The target was a DUF3168 domain-containing protein from Elizabethkingia.

Target sequence: MNSQQLNSVTYKILNKSSELVTTLGGSIYKGNFRPTDSLKDDICVNVLALTDRSPQIGIANINIYVADQKQTIYGKENNVPNYSRLSQLSDLVEKALNDGLTDPEFENIGFSILENRDFQNEGNTRPEHYQNIRVQYIIT

Starting minibinder sequence: MTEIEKLAAAFYLMAFENGDKGIAIYDGKTVKLKYAKGKKEEVSYEEFKRRMEKYLKEKEEREKKQ

Structure prediction before any mutation:
């Protein structure tokens, strides 16, 4: 398997979750094709590394982009993370990955979640944060 | 490979040897272990490390004894 095929696997696993897709509202992108002016909550999937020997070991990021909430602090408007929605969508991504664990289409693919934390996204015109979920794949 | 990457790969291999498929979920403090056959548990990182290092040592010893 190559890294583009692994990206497509991750994309397919996430899109098989109708609850995730419906709740997200935006799009799931493979790679850096999310527009920087997107006003939608979106997901990007990026395979960072994949070994060439069996069992192959891969690393991918799943980034969930969510609009900030406005909050007034000491008379000033601030953009703060929407932790509730980031958590909700993160849980739905985890559920989609778990469902893939038992799906016969992905029987030769194992995965683990190694990191799950939020970051401010300074690269989009919308004030937003993203949840970074780091996935390790084992492919037999 | 980082330590957590090695330990998660070991967990997959251990589950695979027992005819199962396992996923490890690390949140920076604890590790949730899930199996395709439905079993779930949550352990500290240190307990996970202890179990996986034991498995790897035992696997190495088995492979030397032919």
């Amino acid at each position: 398997m190559n890294s583009q095929q692994l990206n497509s696997v991750t994309y397919k696993i996430l899109n098989k979750s109708s609850e995730l897709v419906t709740t997200l509202g935006g799009s799931i992108y493979k790679g850096n094709f999310r527009p920087t002016d997107s006003l939608k909550d979106d997901i990007c999937v990026n395979v960072l590394a994949l070994t060439d020997r069996s069992p192959q070991i891969g690393i991918a990021n799943i980034n969930i982009y969510v609009a900030d909430q406005k909050q007034t602090i000491y008379g000033k408007e601030n953009n703060v993370p929407n932790y509730s929605r980031l958590s909700q969508l993160s849980d739905l991504v985890e559920k989609a990955l778990n469902d893939g664990l038992t799906d016969p289409e992905f029987e030769n693919i194992g995965f683990s979640i190694l990191e799950n934390r939020d970051f401010q996204n300074e690269g989009n015109t919308r004030p937003e944060h993203y949840q970074n979920i780091r996935v390790q794949y084992i492919i037999t | 490979m980082t330590e957590i990457e090695k330990l998660a790969a070991a967990f997959y291999l251990m589950a695979f040897e027992n005819g199962d498929k396992g996923i490890a979920i690390y949140d920076g403090k604890t590790v949730k272990l899930k199996y395709a056959k439905g079993k779930k548990e949550e352990v500290s990182y240190e307990e996970f490390k202890r179990r996986m290092e034991k498995y790897l040592k035992e696997k190495e010893e088995r492979e030397k004894k032919q």

All structures and binding outcomes described here were computed rather than measured.

## Candidate 1: I25H and A36V

In the starting binder, Ile25 on the first strand lay against target Glu94 and Ile113, while Ala36, in a loop, touched target Leu101. The binder was changed by I25H and A36V, and what followed for predicted binding was impairment. The variant could not be placed reliably on the target. A polar histidine may have suited Ile113 poorly, but the two effects were not separated.

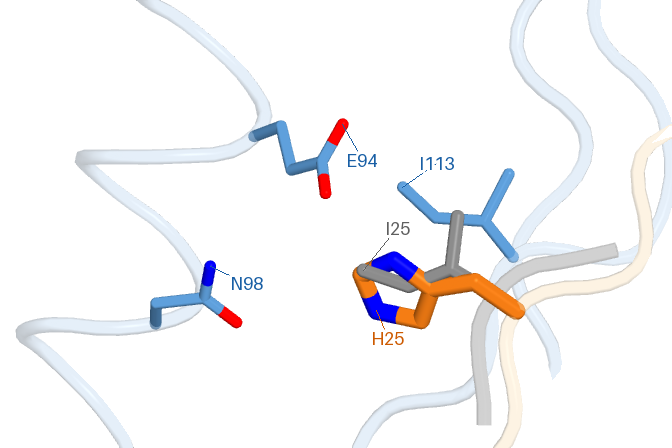
I25H is shown with the old side chain in gray, the new one in orange, and target Glu94, Asn98 and Ile113 in blue. Each close-up shows one of several predicted models, with close polar atoms joined by dashes; the text follows the consensus of the predictions, so the two can differ.

## Candidate 2: I4Y and K34R

Binder Ile4, on the first helix, only grazed target Leu114, and Lys34, on the second strand, formed a salt bridge with target Glu94. Together, I4Y and K34R were a predicted loss for binding. No dependable bound arrangement emerged. Arginine preserved the positive charge, so the size or shape of either new side chain was the more plausible cause.

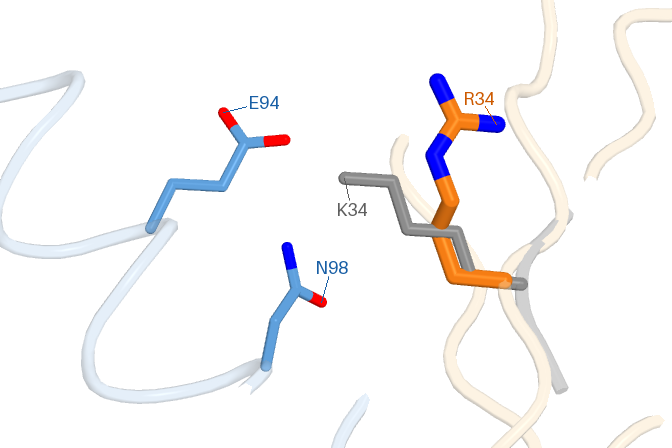
K34R is shown with target Glu94 and Asn98.

## Candidate 3: K21D

From a binder loop, Lys21 rested on target Leu101 and hydrogen-bonded to the backbone of Leu101, Phe106 and Ile109. The modelled grip of the K21D variant on the target loosened greatly, and its position became uncertain. Lysine can donate hydrogen bonds to several backbone carbonyls at once, whereas a negatively charged aspartate cannot and would probably be repelled by those oxygens.

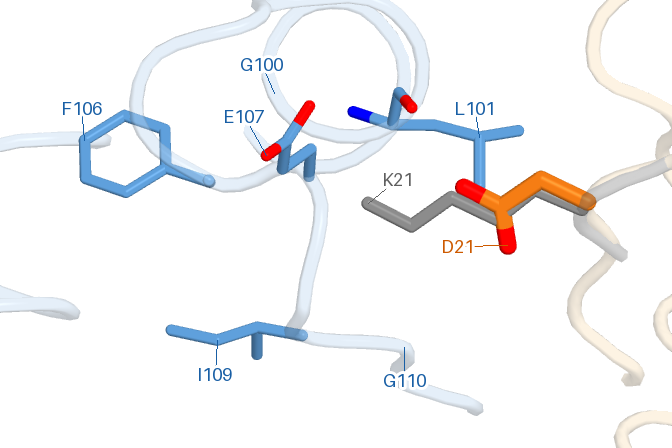
K21D is overlaid on the earlier design's pose, near target Leu101, Phe106 and Ile109.

## Candidate 4: E5L

Glu5, on the binder's first helix, touched target Ile59, Leu114 and Gln136, formed a salt bridge with Arg134, and hydrogen-bonded through its own backbone to Gln136. When E5L was tried, computed binding dropped sharply. The complex was too uncertain to inspect, but leucine presumably could not replace a carboxylate in these partly polar surroundings.

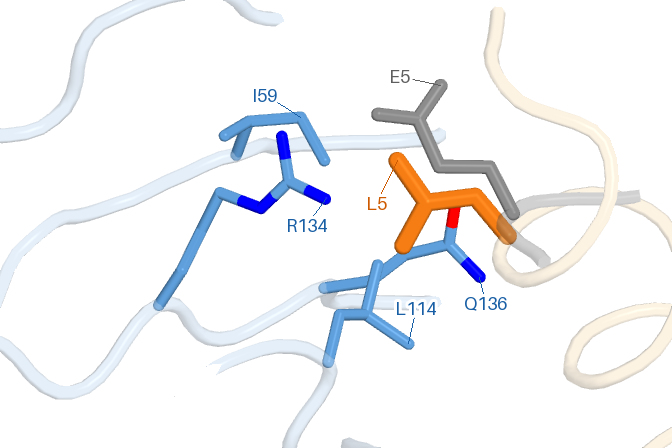
E5L is overlaid on the earlier design's pose, with target Ile59, Leu114, Arg134 and Gln136.

## Candidate 5: A24Y and A36F

Binder Ala24, on the first strand, used its backbone to hydrogen-bond with target Ser112 and the backbone of Ile113, while binder Ala36 met target Leu101. Changing them by A24Y and A36F impaired predicted binding and left no trustworthy model of the complex. Either aromatic ring may have been too large for a site previously occupied by a methyl group.

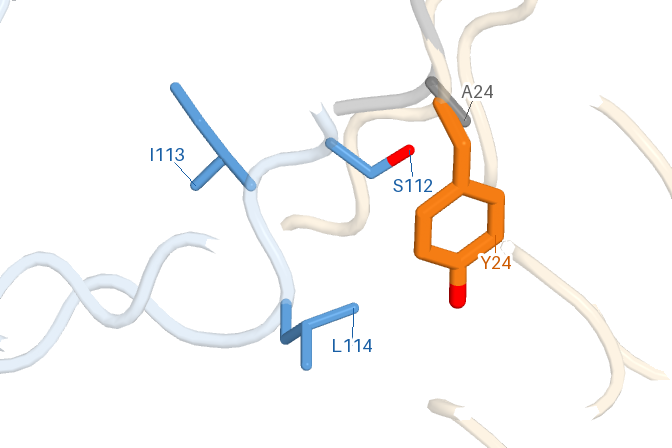
A24Y is shown beside target Ser112, Ile113 and Leu114.

## Candidate 6: E5V

E5V replaced the binder glutamate that lay across target Ile59, Leu114 and Gln136 and paired with Arg134. The substitution was a large loss for predicted binding, with no reliable placement of the binder. Valine is poorly suited to helices, but helix-friendly leucine had also fared badly, so removal of the glutamate was the likelier common cause.

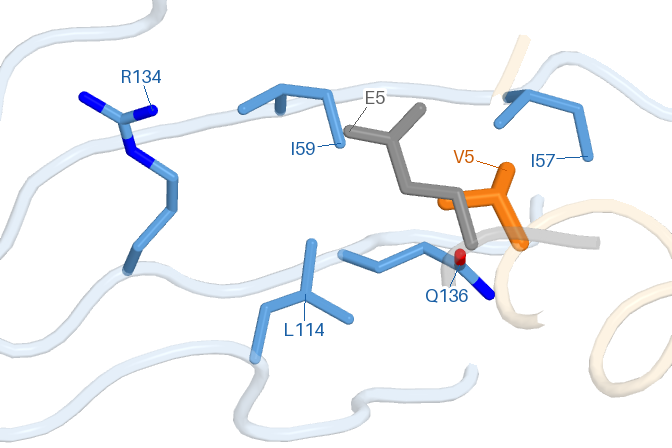
E5V is shown among target Ile57, Ile59, Leu114, Arg134 and Gln136.

## Candidate 7: I23M

Ile23, on the binder's first strand, contacted target Phe111 and Ser112. The modelled grip of the I23M variant tightened greatly, and it replaced the starting design as the current lead.

Met23 kept the contact with Phe111 and, in place of Ser112, reached Leu97, Asn98 and Leu101 on the target's helix. Isoleucine branches close to the backbone, whereas methionine is longer and more flexible. That reach probably allowed it to fill a largely hydrophobic space between the target's strand and helix.

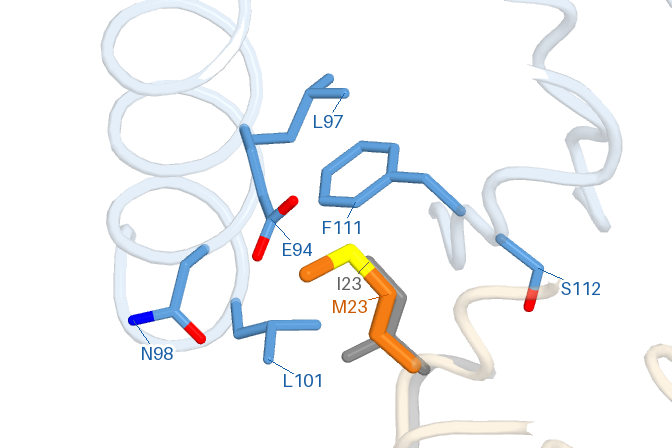
I23M is shown with target Leu97, Asn98, Leu101, Phe111 and Ser112.

## Candidate 8: F16K and Y26F

Phe16, on the binder's first helix, had no consistent contact with the target. Tyr26, on its first strand, paired backbone to backbone with target Ile113 and leaned on Leu114. With F16K and Y26F, predicted binding rose, and both joined I23M in the current lead.

Lys16 gained a hydrogen bond to target Thr140, while Phe26 retained the tyrosine's contacts, suggesting that the hydroxyl was dispensable. The new bond may have helped, although neither substitution was tested alone.

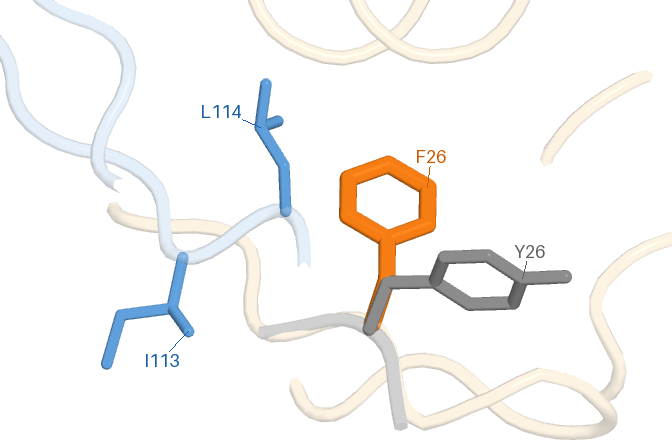
Y26F is shown beside target Ile113 and Leu114.

## Candidate 9: A9L and A24Y

Ala9, on the binder's first helix, lay just within reach of target Ile57, Gln136 and Ile138, and the backbone of binder Ala24 bonded to target Ser112 and Ile113. The current lead was changed by A9L and A24Y, and severe impairment of predicted binding followed.

Leu9 settled against target Ile57 and Ile138. Tyr24 kept the backbone bonds and added contacts with target Ser112 and Leu114, but binder Phe26 lost its hold on Leu114. The extra bulk may therefore have displaced packing that was already useful.

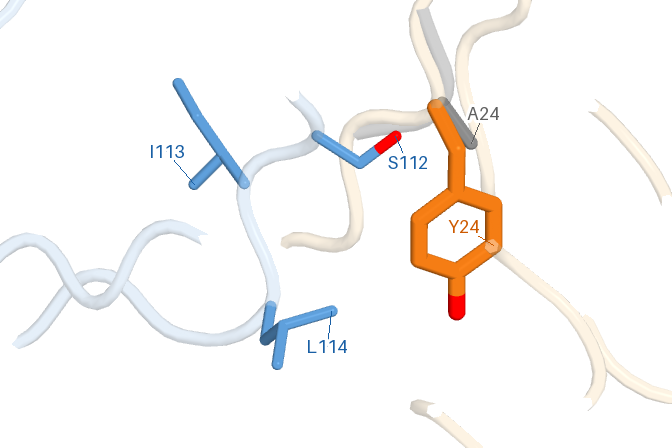
A24Y is shown with target Ser112, Ile113 and Leu114.

## Candidate 10: G22W

Gly22, on the binder's first strand, made only glancing contact with target Leu101 and Phe111. G22W was a large loss for computed binding. Despite its size, tryptophan merely brushed the same residues, so the contacts did not explain the result. Glycine may have permitted a backbone shape that positioned its neighbours, Lys21 and Met23.

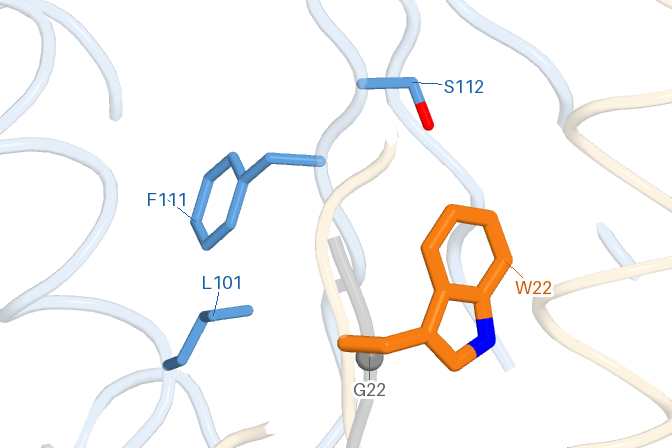
G22W is shown near target Leu101, Phe111 and Ser112.

## Candidate 11: E5H and A36M

In the current lead, binder Glu5 touched target Ile59 and Gln136, with a backbone hydrogen bond to the latter, and binder Ala36 sat against target Leu101. The predicted grip of the variant carrying E5H and A36M loosened markedly.

His5 kept those contacts and added target Leu114, while Met36 met target Thr102 instead of Leu101. Either the lost negative charge or the shifted loop contact could have mattered. The Arg134 salt bridge was already absent from the current lead, so it offered no explanation here.

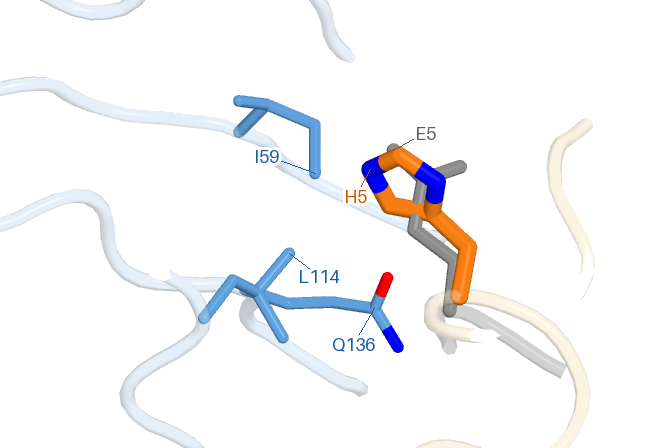
E5H is shown with target Ile59, Leu114 and Gln136.

## Candidate 12: K21Q

Binder Lys21 still lay on target Leu101 and bonded to the backbone of Phe106 and Ile109. When K21Q was tried, binding dropped in the model. Gln21 exchanged these contacts for a hydrogen bond to the backbone of target Glu107. A shorter, neutral donor apparently could not engage this loop as lysine had.

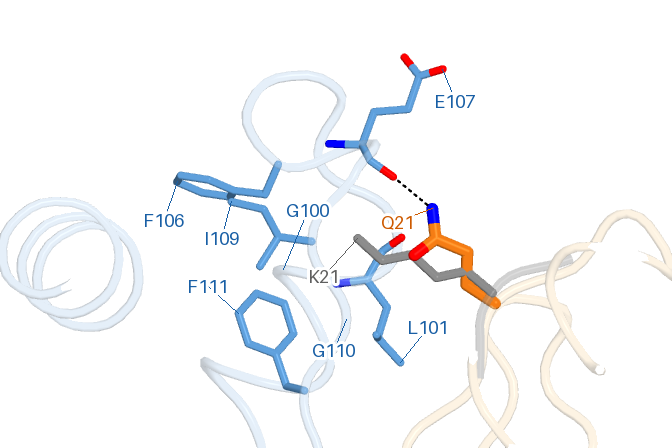
K21Q is shown with target Leu101, Phe106, Glu107 and Ile109.

## Candidate 13: K21D and F26W

K21D and F26W changed the binder lysine that held target Leu101, Phe106 and Ile109, and the phenylalanine that met target Ile113 and Leu114. The predicted consequence for binding was severe impairment.

Asp21 kept only the Leu101 contact, and Trp26 only the backbone pairing with Ile113. Elsewhere, binder Met23 lost target Leu97 and Leu101, and binder Ala24 lost its bond to target Ser112. K21D had been damaging alone and probably contributed again, although the tryptophan's share remained unknown.

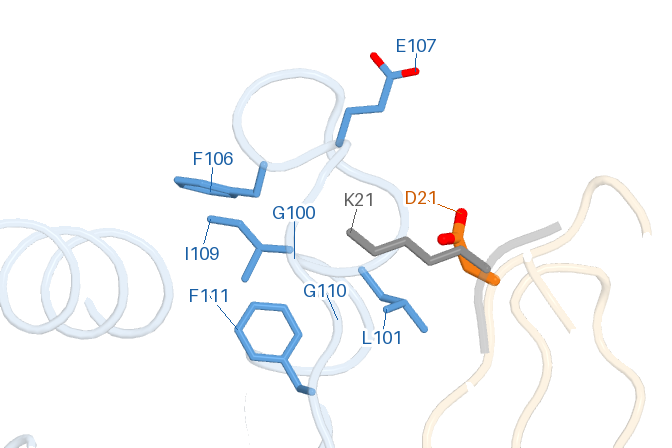
K21D is shown with target Leu101, Phe106, Ile109 and Phe111.

## Candidate 14: M23Q

Binder Met23 nestled among target Leu97, Asn98, Leu101 and Phe111. M23Q was a large predicted loss for binding. Gln23 retained Leu101 and Phe111 and hydrogen-bonded to the Phe111 backbone, but no longer reached Leu97 or Asn98. Since glutamine is similar to methionine in length, hydrophobic character seemed to matter more here than an added hydrogen bond.

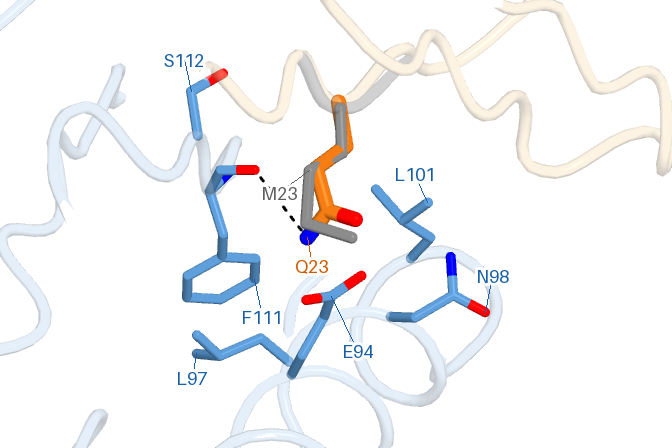
M23Q is shown among target Leu97, Asn98, Leu101 and Phe111.

## Candidate 15: M23W

M23W placed an indole ring where the binder's methionine had touched target Leu97, Asn98, Leu101 and Phe111. The computed grip of this variant loosened greatly.

Trp23 contacted Asn98 and Phe111 and hydrogen-bonded to Asn98, but lost Leu97 and Leu101. Although binder Lys21 gained a bond to the target's Leu101 backbone, binder Ala36 left Leu101 and binder Lys32 lost its salt bridge with target Glu94. The rigid ring probably fitted poorly and shifted the neighbouring parts of the binder.

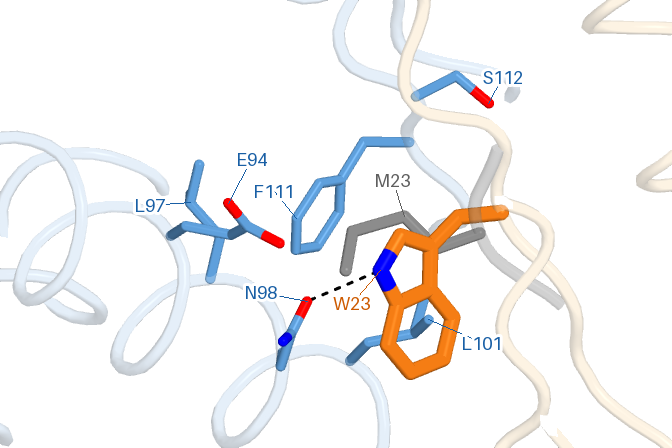
M23W is shown with target Glu94, Leu97, Asn98, Leu101 and Phe111.

## Candidate 16: K21V

K21V replaced the binder lysine that touched target Leu101 and bonded to the backbone of Phe106 and Ile109. Binding to the target dropped, according to the model. Valine preserved the Leu101 contact without the hydrogen bonds, and binder Ala36 lost touch with Leu101. As with aspartate and glutamine, the likely deficit was the absence of a long, positively charged donor.

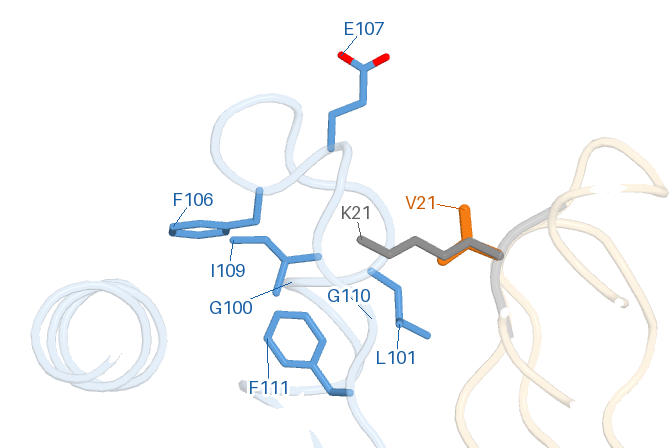
K21V is shown near target Leu101, Phe106 and Ile109.

## The final design and the target's preferences

The best design was candidate 8, which carried F16K, I23M and Y26F. It had a confidently modelled interface and was predicted to bind far better than the starting binder.

Final sequence: MTEIEKLAAAFYLMAKENGDKGMAIFDGKTVKLKYAKGKKEEVSYEEFKRRMEKYLKEKEEREKKQ

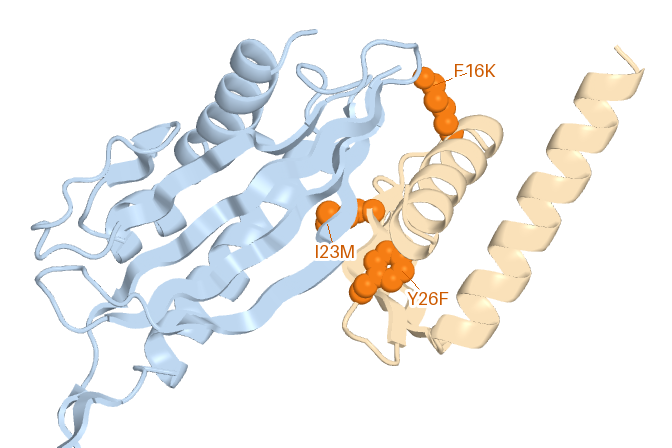
The final complex is shown with the target in pale blue, the binder in pale orange, and the F16K, I23M and Y26F side chains as orange spheres.

The predictions favored a binder strand that paired with target Ile113 through the backbone of positions 24 and 26. On that strand, position 23 called for a flexible hydrophobic side chain reaching target Leu97, Leu101 and Phe111, and methionine far outperformed isoleucine, glutamine and tryptophan. Lysine was preferred at binder position 21, where it bonded to the backbone of the target's loop, and glutamate was preferred to leucine or valine at position 5, beside target Ile59 and Gln136.

Around these positions, the favored design used Lys32 and Lys34 to pair with target Glu94, Ile25 to cover target Ile113, and Tyr12 and Leu13 to cover target Ile138, although their individual contributions were not isolated. Binder Lys16, at target Thr140, and Phe26, at target Leu114, were supported only as a pair.

The predictions argued against a negative charge at binder position 21 and against tryptophan in place of Gly22. They also leaned toward keeping Ala9, Ala24 and Ala36 small, though these were enlarged only in double substitutions. Overall, they did not favor added bulk or new hydrogen bonds that came at the expense of existing packing.